# Designing a minibinder for FemA, one change at a time

The target is FemA, an aminoacyltransferase from Bacillales, which may be shown here as a single domain. Enzymes of this family help build the peptide bridges of the bacterial cell wall. The binder is a minibinder of 76 residues. The structures are computed models, and every verdict on binding is likewise a computer estimate based on predicted interfaces; nothing here has been measured.

Target sequence: MLKLAYIDLENLLEKQKEKTVSLYQALKEAEQKLQENPNSKKSKTKHQQVKQQLEKQEKKLAETEQLIETDGTILDLAAALYIYNEHEMYYLSSGSNPKYNAYMGAYRLQWEMIKFAKEHHIDRYNFYGITGDFSDGAEDAGV

Starting binder sequence: QNFYILPEEDEDGNLVLRGYLADSGEPDEDDEDLIPDFSSFISFLLAVDKAEKGEEDDEEVLELAKEFLSKHVRIV

Backbone model:
């Protein structure tokens, strides 16, 4: 069974725009609360936090737009070959594009296939041959 | 050796992952000690399950799991 992880950057961009609008609204509210209570340390801290979140979000949105222009809207992230029976699912072979590792395609394949094994009552999932690929990827996804 | 994961559910419907090391072909299910090299991966997968169910927590790993889900990666 061959599986491919891909991302639709137009869909990602749409979600990023929605979050950006939400953060603009949150910044406006935080600014109003700061004007009402200019000496409140809580209001100053909240305002700064929302402002930083918005700046980070705007960078993500710009990076996605640039990537759409250079690489297109559909990016192939990772592929894997699986063999299974009623007792064991085996991760036989895989490949990923290092340029797109920030989207964690290989992690998504593993997560979906572990869920597949649970839903299909496969007794165990074997990670043989892939241990190094997953050790630190979760931290990179947080950028 | 092989690293095996047993995907299970608890009484409340939460994902449970038990990990162990065994030789090829015959995993010893009684030897359920977590393998240190995989412990962060298992913790991340459990956090992804919690985030998909809409759980709220101050844990950093849960925030990473929410960001992972927000990327809308698809499988074919």
């Amino acid at each position: 069974m061959l599986k491919l992880a891909y991302i639709d950057l137009e869909n990602l961009l749409e979600k990023q725009k929605e979050k950006t609008v939400s953060l603009y609204q949150a910044l406006k509210e935080a600014e109003q609360k700061l004007q009402e209570n200019p000496n409140s340390k809580k209001s100053k801290t909240k305002h700064q936090q929302v402002k930083q979140q918005l700046e980070k979000q705007e960078k993500k949105l710009a990076e996605t737009e640039q990537l759409i222009e250079t690489d297109g809207t559909i990016l192939d992230l990772a592929a894997a070959l699986y063999i299974y029976n009623e007792h064991e699912m085996y991760y036989l072979s895989s490949g990923s594009n290092p340029k797109y590792n920030a989207y964690m395609g290989a992690y998504r394949l593993q997560w979906e296939m572990i869920k597949f094994a649970k839903e299909h009552h496969i007794d165990r999932y074997n990670f043989y041959g892939i241990t190094g690929d997953f050790s630190d990827g979760a931290e990179d996804a947080g950028v | 050796q092989n690293f095996y994961i047993l995907p299970e559910e608890d009484e409340d419907g939460n994902l449970v992952l038990r990990g162990y090391l065994a030789d090829s072909g015959e995993p010893d299910e009684d030897d359920e000690d977590l393998i240190p090299d995989f412990s962060s991966f298992i913790s991340f997968l459990l956090a992804v399950d919690k985030a998909e169910k809409g759980e709220e927590d101050d844990e950093e790993v849960l925030e990473l799991a929410k960001e992972f889900l927000s990327k809308h990666v698809r499988i074919v």

## The site

The binder meets the target through two strands and two helices. Its first strand runs beside the target's Tyr125 to Phe127, pairing backbone to backbone through Phe3 and Ile5. Its last strand does the same beside the target's Leu4 to Tyr6, through Arg74 and Val76.

Between these edges, the binder's first helix lays Phe38, Phe41, Phe44, Leu45 and Val48 over a greasy patch that includes the target's Met104, Tyr107, Trp111 and Phe127. Phe68, on the second helix, reaches the same patch. Around the rim, the binder's Glu9, Glu52 and Glu67 form salt bridges with the target's Lys118, Lys115 and Lys60.

Each trial below alters the working design, meaning the best one so far. A change is kept only if the prediction improves.

## Trial 1: Val73Trp

Incorporating Val73Trp is predicted to reduce affinity, so the working design stays as it was. Val73 sits on the binder's last strand, against the target's Leu77 and Arg108. The model finds no dependable position for the tryptophan. A likely reason is size: the much larger side chain may not fit where valine did.

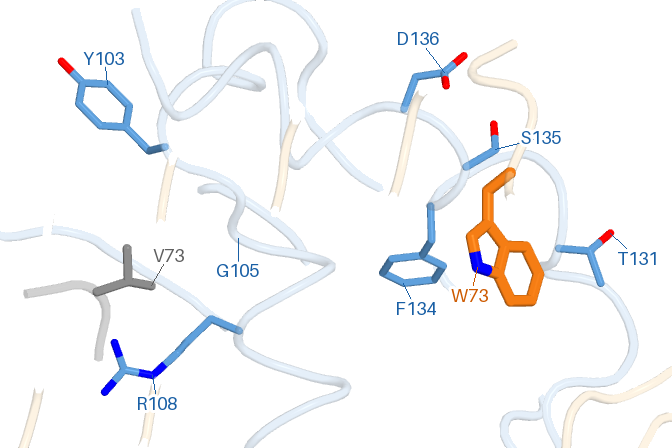
Val73Trp laid onto the earlier design's pose, with the old side chain in gray, the new one in orange and target residues, including Arg108 and Phe134, in blue. Each close-up shows one of several predicted models, with close polar atoms joined by dashes; the discussion ignores those that don't recur across predictions.

## Trial 2: Leu64Arg and Arg74Tyr

With Leu64Arg and Arg74Tyr installed, the binder is expected to prove an inferior binder, and neither change is kept. Leu64, on the second helix, has no lasting contact with the target. Arg74, on the last strand, pairs with the backbone of the target's Tyr6 and rests against its side chain. Neither new residue is placed reliably, so the contacts don't say which one does the harm.

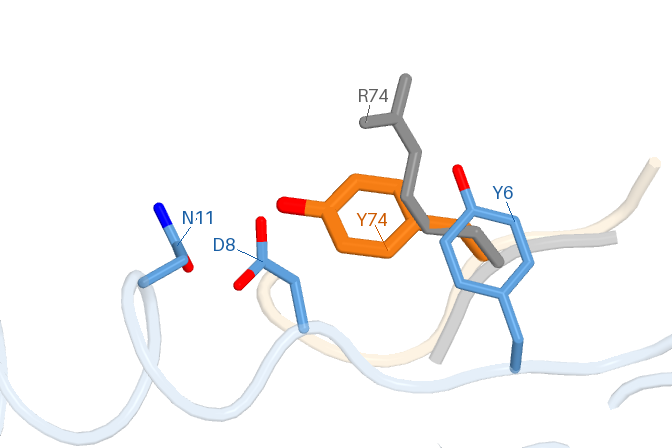
Arg74Tyr beside the target's Tyr6, Asp8 and Asn11.

## Trial 3: Tyr4Gln and Val48Arg

The variant with Tyr4Gln and Val48Arg is predicted to be a weaker binder than the working design, which carries on unchanged. Tyr4, on the first strand, lies over the target's Glu88, Arg124 and Asn126, while Val48, on the first helix, touches Trp111. Both replacements lack a trustworthy position. Each swaps a largely greasy side chain for a more polar one, which may cost packing, but the pair can't be separated.

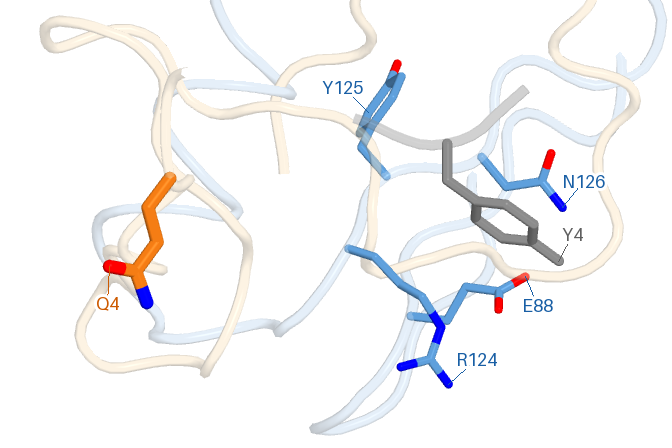
Tyr4Gln laid onto the earlier design's pose, near the target's Glu88, Arg124 and Asn126.

## Trial 4: Lys71Ala

With Lys71Ala introduced, the predicted affinity of the binder for the target rises by a large margin, and the change is carried forward. Lys71 sits in the loop before the last strand, where it touched the target's Tyr103 and Ala141. Ala71 instead lies against Arg108, and its backbone hydrogen-bonds to that residue.

The last strand also changes partners: His72 now pairs with the target's Tyr6, as Arg74 did before, and Val76 pairs with Leu2 instead of Leu4. Phe44 loses its contacts with Met104 and Tyr107, so the gain isn't free. Perhaps the small, uncharged alanine lets the loop sit closer to the positively charged Arg108.

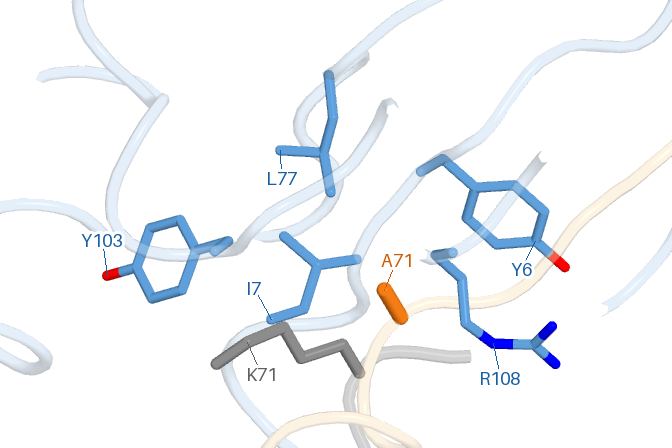
Lys71Ala, with the old binder laid onto the new pose, near the target's Tyr103 and Arg108.

## Trial 5: Leu15Met, Val48Met, Glu52Asp and Val76Ile

In the event of Leu15Met, Val48Met, Glu52Asp and Val76Ile together, affinity for the target will probably decrease, and by a lot. All four are dropped. Leu15 and Val48 pack against the target's Trp111, and Leu15 also touches Lys118. Glu52 hydrogen-bonds to Trp111 and forms a salt bridge with Lys115, while Val76 pairs with Leu2.

These look like gentle swaps, yet none of the new side chains gets a dependable position. Aspartate is shorter than glutamate and may reach Lys115 less well, though nothing here isolates its share.

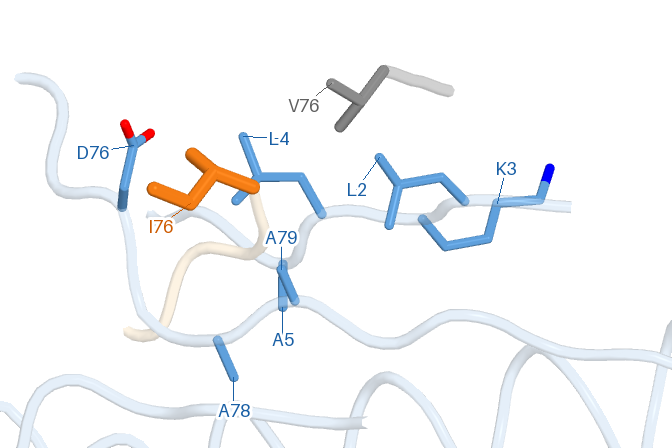
Val76Ile laid onto the earlier design's pose, near the target's Leu2, Lys3 and Leu4.

## Trial 6: Pro7Ile, Phe41Met, Leu45Phe and His72Arg

Carrying Pro7Ile, Phe41Met, Leu45Phe and His72Arg, the binder is, in relation to the working design, much improved in predicted binding. All four are carried forward.

Pro7, on the first strand, touched only the target's Lys118. Ile7 adds Ile114 and Asp123, and pairs with the backbone of Asp123. On the first helix, Leu45 met Trp111 alone, whereas Phe45 also covers Tyr107, Gln110 and Ile114. Met41 keeps the contacts of Phe41, and Arg72 keeps those of His72. Phe44 regains Met104 and Tyr107, while Asn2 lets go of Asn126.

The wider greasy contact at positions 7 and 45 is a plausible source of the gain, but the four changes were only tested together.

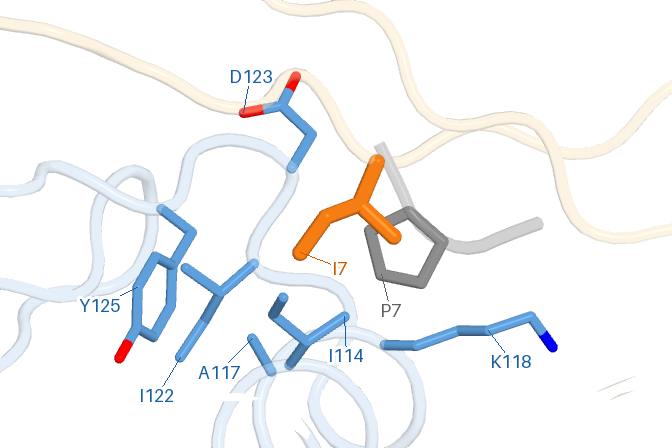
Pro7Ile near the target's Ile114, Lys118 and Asp123.

## Trial 7: Ser40Ala

Incorporating Ser40Ala is not predicted to alter affinity noticeably, so the working design keeps its serine. Ser40, on the first helix, only grazes the target's Gly142 and Val143, and Ala40 loses even that. With so little contact at stake, a flat result is unsurprising.

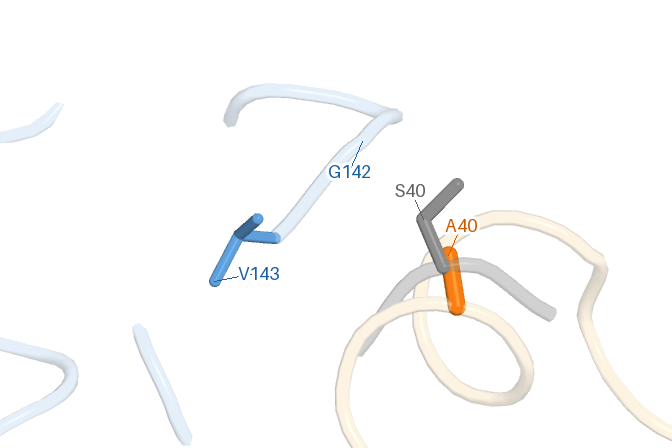
Ser40Ala near the target's Gly142 and Val143.

## Trial 8: Leu6His, Ile7Lys, Glu52Asn and Val73Ser

With Leu6His, Ile7Lys, Glu52Asn and Val73Ser installed, the binder is expected to prove a far inferior binder, and none is kept. Leu6 packs on the target's Asp123 and Arg124. Ile7 and Glu52 hold the contacts described above, and Val73 now covers Lys3, Arg108, Leu109 and Glu112.

No replacement is placed with confidence. Lysine at position 7 would bring a positive charge towards the target's Lys118, and asparagine lacks the charge for a salt bridge with Lys115. Either could contribute, but the blame can't be divided.

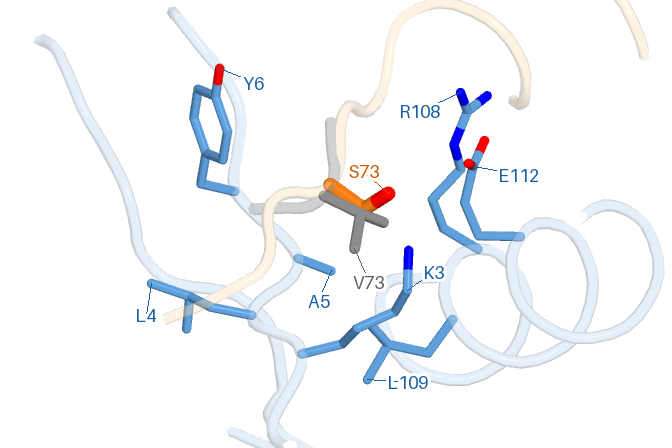
Val73Ser near the target's Lys3, Arg108, Leu109 and Glu112.

## Trial 9: Phe45Gln and Ala71Glu

The variant with Phe45Gln and Ala71Glu is predicted to be a much weaker binder than the working design, which stands. Phe45 spreads over Tyr107, Gln110, Trp111 and Ile114 of the target, and Ala71 sits against Arg108. Neither new side chain settles in the model. Glutamine is polar and has no aromatic ring, so it probably suits the greasy patch less well, but the effect of Glu71 is mixed in.

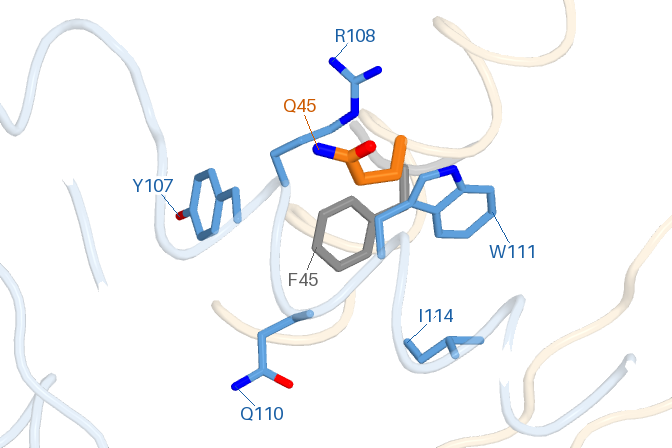
Phe45Gln near the target's Tyr107, Gln110, Trp111 and Ile114.

## Trial 10: Asn2His

With Asn2His introduced, the predicted affinity of the binder for the target holds steady, and the change is not adopted. Asn2, at the start of the first strand, makes only slight contact with the target's Asn126 and Tyr128. The His2 side chain hydrogen-bonds to the backbone of Tyr128 and packs against that residue. Elsewhere, Glu63 gains a salt bridge with the target's Lys19, while Ile75 loses Lys3. The contacts don't explain why these gains leave the prediction flat.

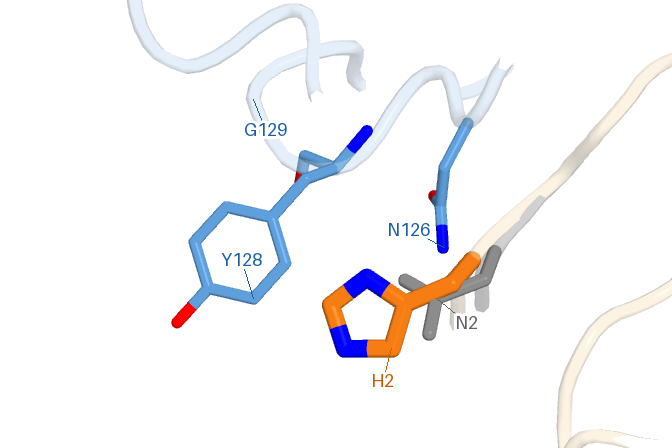
Asn2His near the target's Asn126 and Tyr128.

## Trial 11: Leu17Ile and Phe68Leu

In the event of Leu17Ile and Phe68Leu, affinity for the target will probably decrease, so both are set aside. Position 17 barely meets the target's Ile114 with either residue. Leu68 touches the same four residues as Phe68: Met104, Tyr107, Arg108 and Trp111. Leucine lacks the aromatic ring, which may weaken the packing even though the list of partners is unchanged. The paired change leaves some doubt.

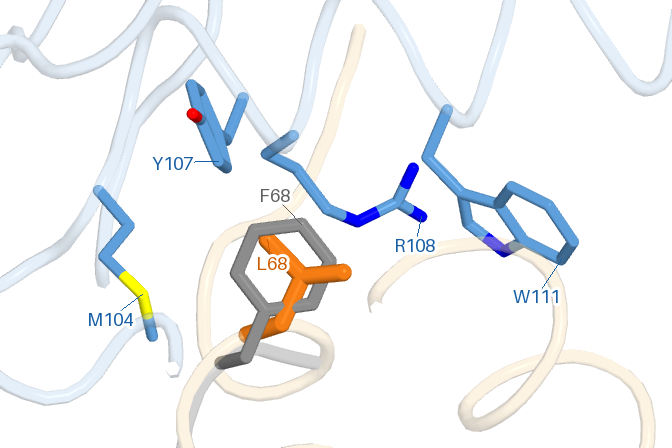
Phe68Leu near the target's Met104, Tyr107, Arg108 and Trp111.

## Trial 12: Phe3Tyr and Ile5Val

Carrying Phe3Tyr and Ile5Val, the binder is, in relation to the working design, essentially unchanged in predicted binding, and neither is adopted. Both positions keep their backbone pairing, with the target's Phe127 and Tyr125 respectively, and both still pack on Phe127. The new side chains resemble the old ones, which fits the result.

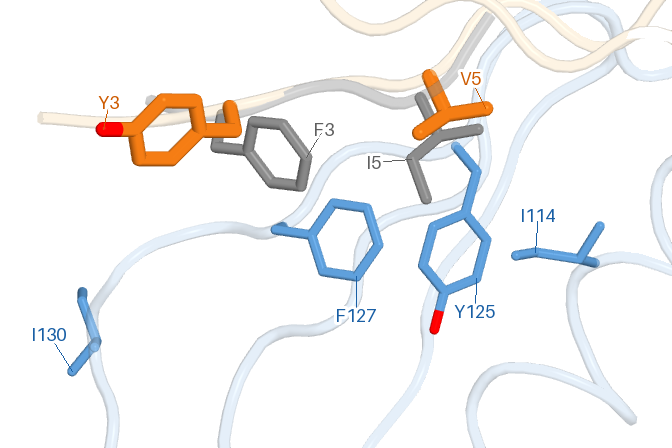
Phe3Tyr and Ile5Val near the target's Tyr125 and Phe127.

## Trial 13: Phe68Tyr

Incorporating Phe68Tyr is predicted to reduce affinity sharply, so phenylalanine stays. Tyr68 keeps all four of Phe68's partners, and its side chain adds hydrogen bonds to the backbone of the target's Tyr107 and Arg108. On contacts alone it looks richer, so they don't account for the loss. One possibility is that the added polar hydroxyl is costly in such a greasy spot.

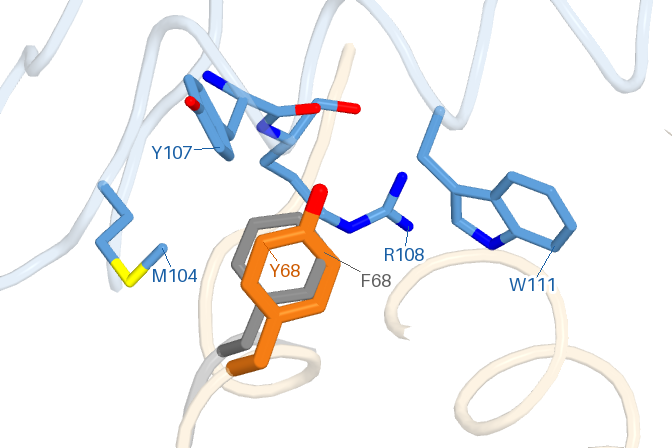
Phe68Tyr near the target's Met104, Tyr107, Arg108 and Trp111.

## Trial 14: Phe3Tyr

With Phe3Tyr installed alone, the binder is expected to prove an equivalent binder, and the working design keeps Phe3. The backbone pairing with the target's Phe127 and the packing on it both persist. Since tyrosine keeps the aromatic ring, the position probably tolerates either residue.

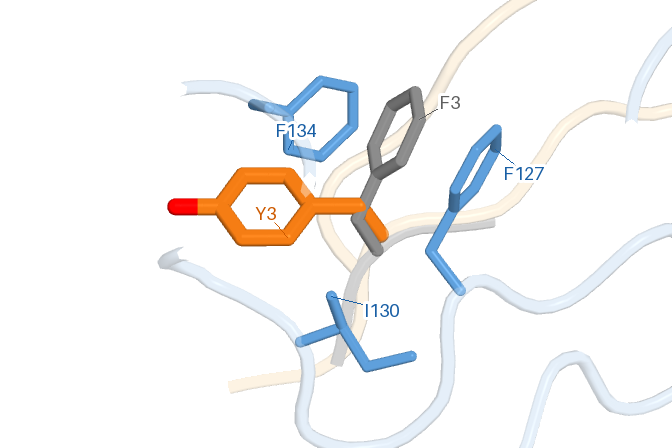
Phe3Tyr near the target's Phe127 and Phe134.

## Trial 15: Ile35Pro and Ser70Val

The variant with Ile35Pro and Ser70Val is predicted to be a stronger binder than the working design, by a plain margin, and both changes are carried forward. Position 35, in a loop, has no steady contact with the target before or after. Ser70, at the end of the second helix, touched only the target's Ile7; Val70 also packs on Asn11 and Leu12.

Nearby, the Asp37 side chain now hydrogen-bonds to the backbone of Phe134, though it sits close to the like-charged Asp133. Ile75 loses Lys3. Valine's greasier surface probably suits Ile7 and Leu12, but the share owed to Pro35 is unknown.

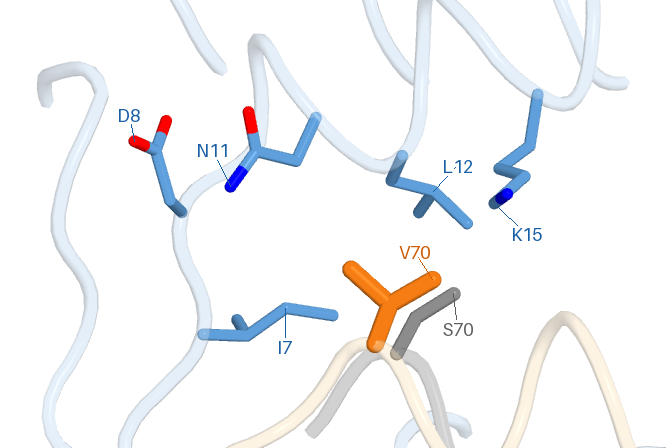
Ser70Val near the target's Ile7, Asn11 and Leu12.

## Trial 16: Leu6Lys, Ile7Tyr, Met41Leu and Phe44Val

With Leu6Lys, Ile7Tyr, Met41Leu and Phe44Val introduced, the predicted affinity of the binder for the target falls steeply, and all four are rejected. Tyr7 keeps Lys118 but loses Ile114 and the backbone pairing with Asp123. Leu41 keeps Tyr107 but gives up Phe127 and Phe134, and Val44 keeps Tyr107 but drops Met104 and Val143. Lys6 makes only faint contact with Asp123 and Arg124. The broad loss of packing fits the drop, though no single change can be blamed.

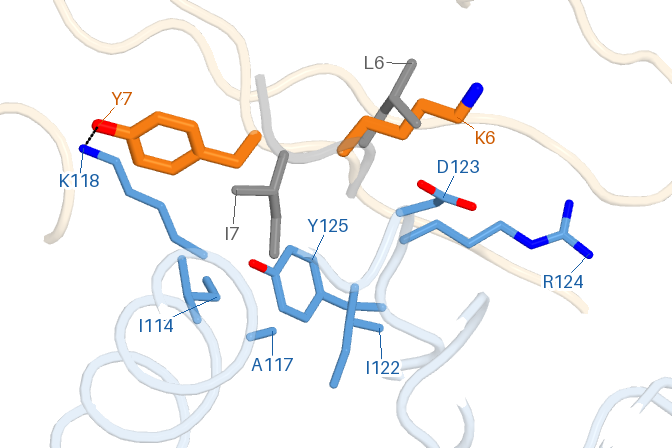
Leu6Lys and Ile7Tyr near the target's Ile114, Lys118, Asp123 and Arg124.

## The final design

The best design overall is the one from trial 15. It differs from the start by Pro7Ile, Ile35Pro, Phe41Met, Leu45Phe, Ser70Val, Lys71Ala and His72Arg, and its predicted binding is far better than the starting design's.

Final binder sequence: QNFYILIEEDEDGNLVLRGYLADSGEPDEDDEDLPPDFSSMISFFLAVDKAEKGEEDDEEVLELAKEFLVARVRIV

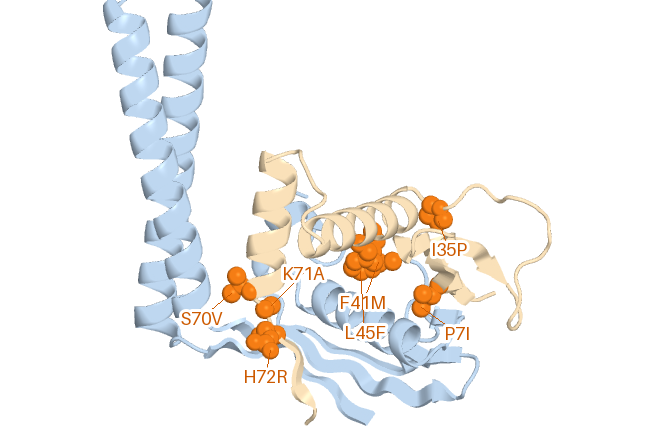
The whole final complex, with the target in pale blue, the binder in pale orange and the side chains that differ from the start as orange spheres.

## What this target wants from a binder

The predictions favor a greasy, well-filled centre. Over the target's Met104, Tyr107 and Trp111, they favor phenylalanine at binder position 68, where tyrosine alone did badly and leucine did worse in a pair. Phenylalanine at 45 and methionine at 41 arrived in a successful group, so their separate worth is unproven. Phe44 and Val48 also belong to this surface, and every group that replaced either one lost.

At the edges, the predictions favor strand residues that pair cleanly with the target's backbone. Isoleucine at 7 fits this role, while lysine and tyrosine there appeared only in losing groups. Valine suits position 73, where tryptophan alone did worse. Position 71 favors small alanine over lysine, the clearest single gain. Valine at 70 looks helpful beside Ile7 and Leu12, with some doubt because it came with Pro35.

Glu52, facing the target's Lys115, is worth keeping: both groups that changed it fell far behind. Positions 2, 3 and 40 appear forgiving, at least for the changes tried.

The things to avoid are polar or charged side chains in the greasy centre, oversized ones at position 73, and the assumption that an extra hydrogen bond must help. Phe68Tyr gained hydrogen bonds and was still predicted to bind much less well.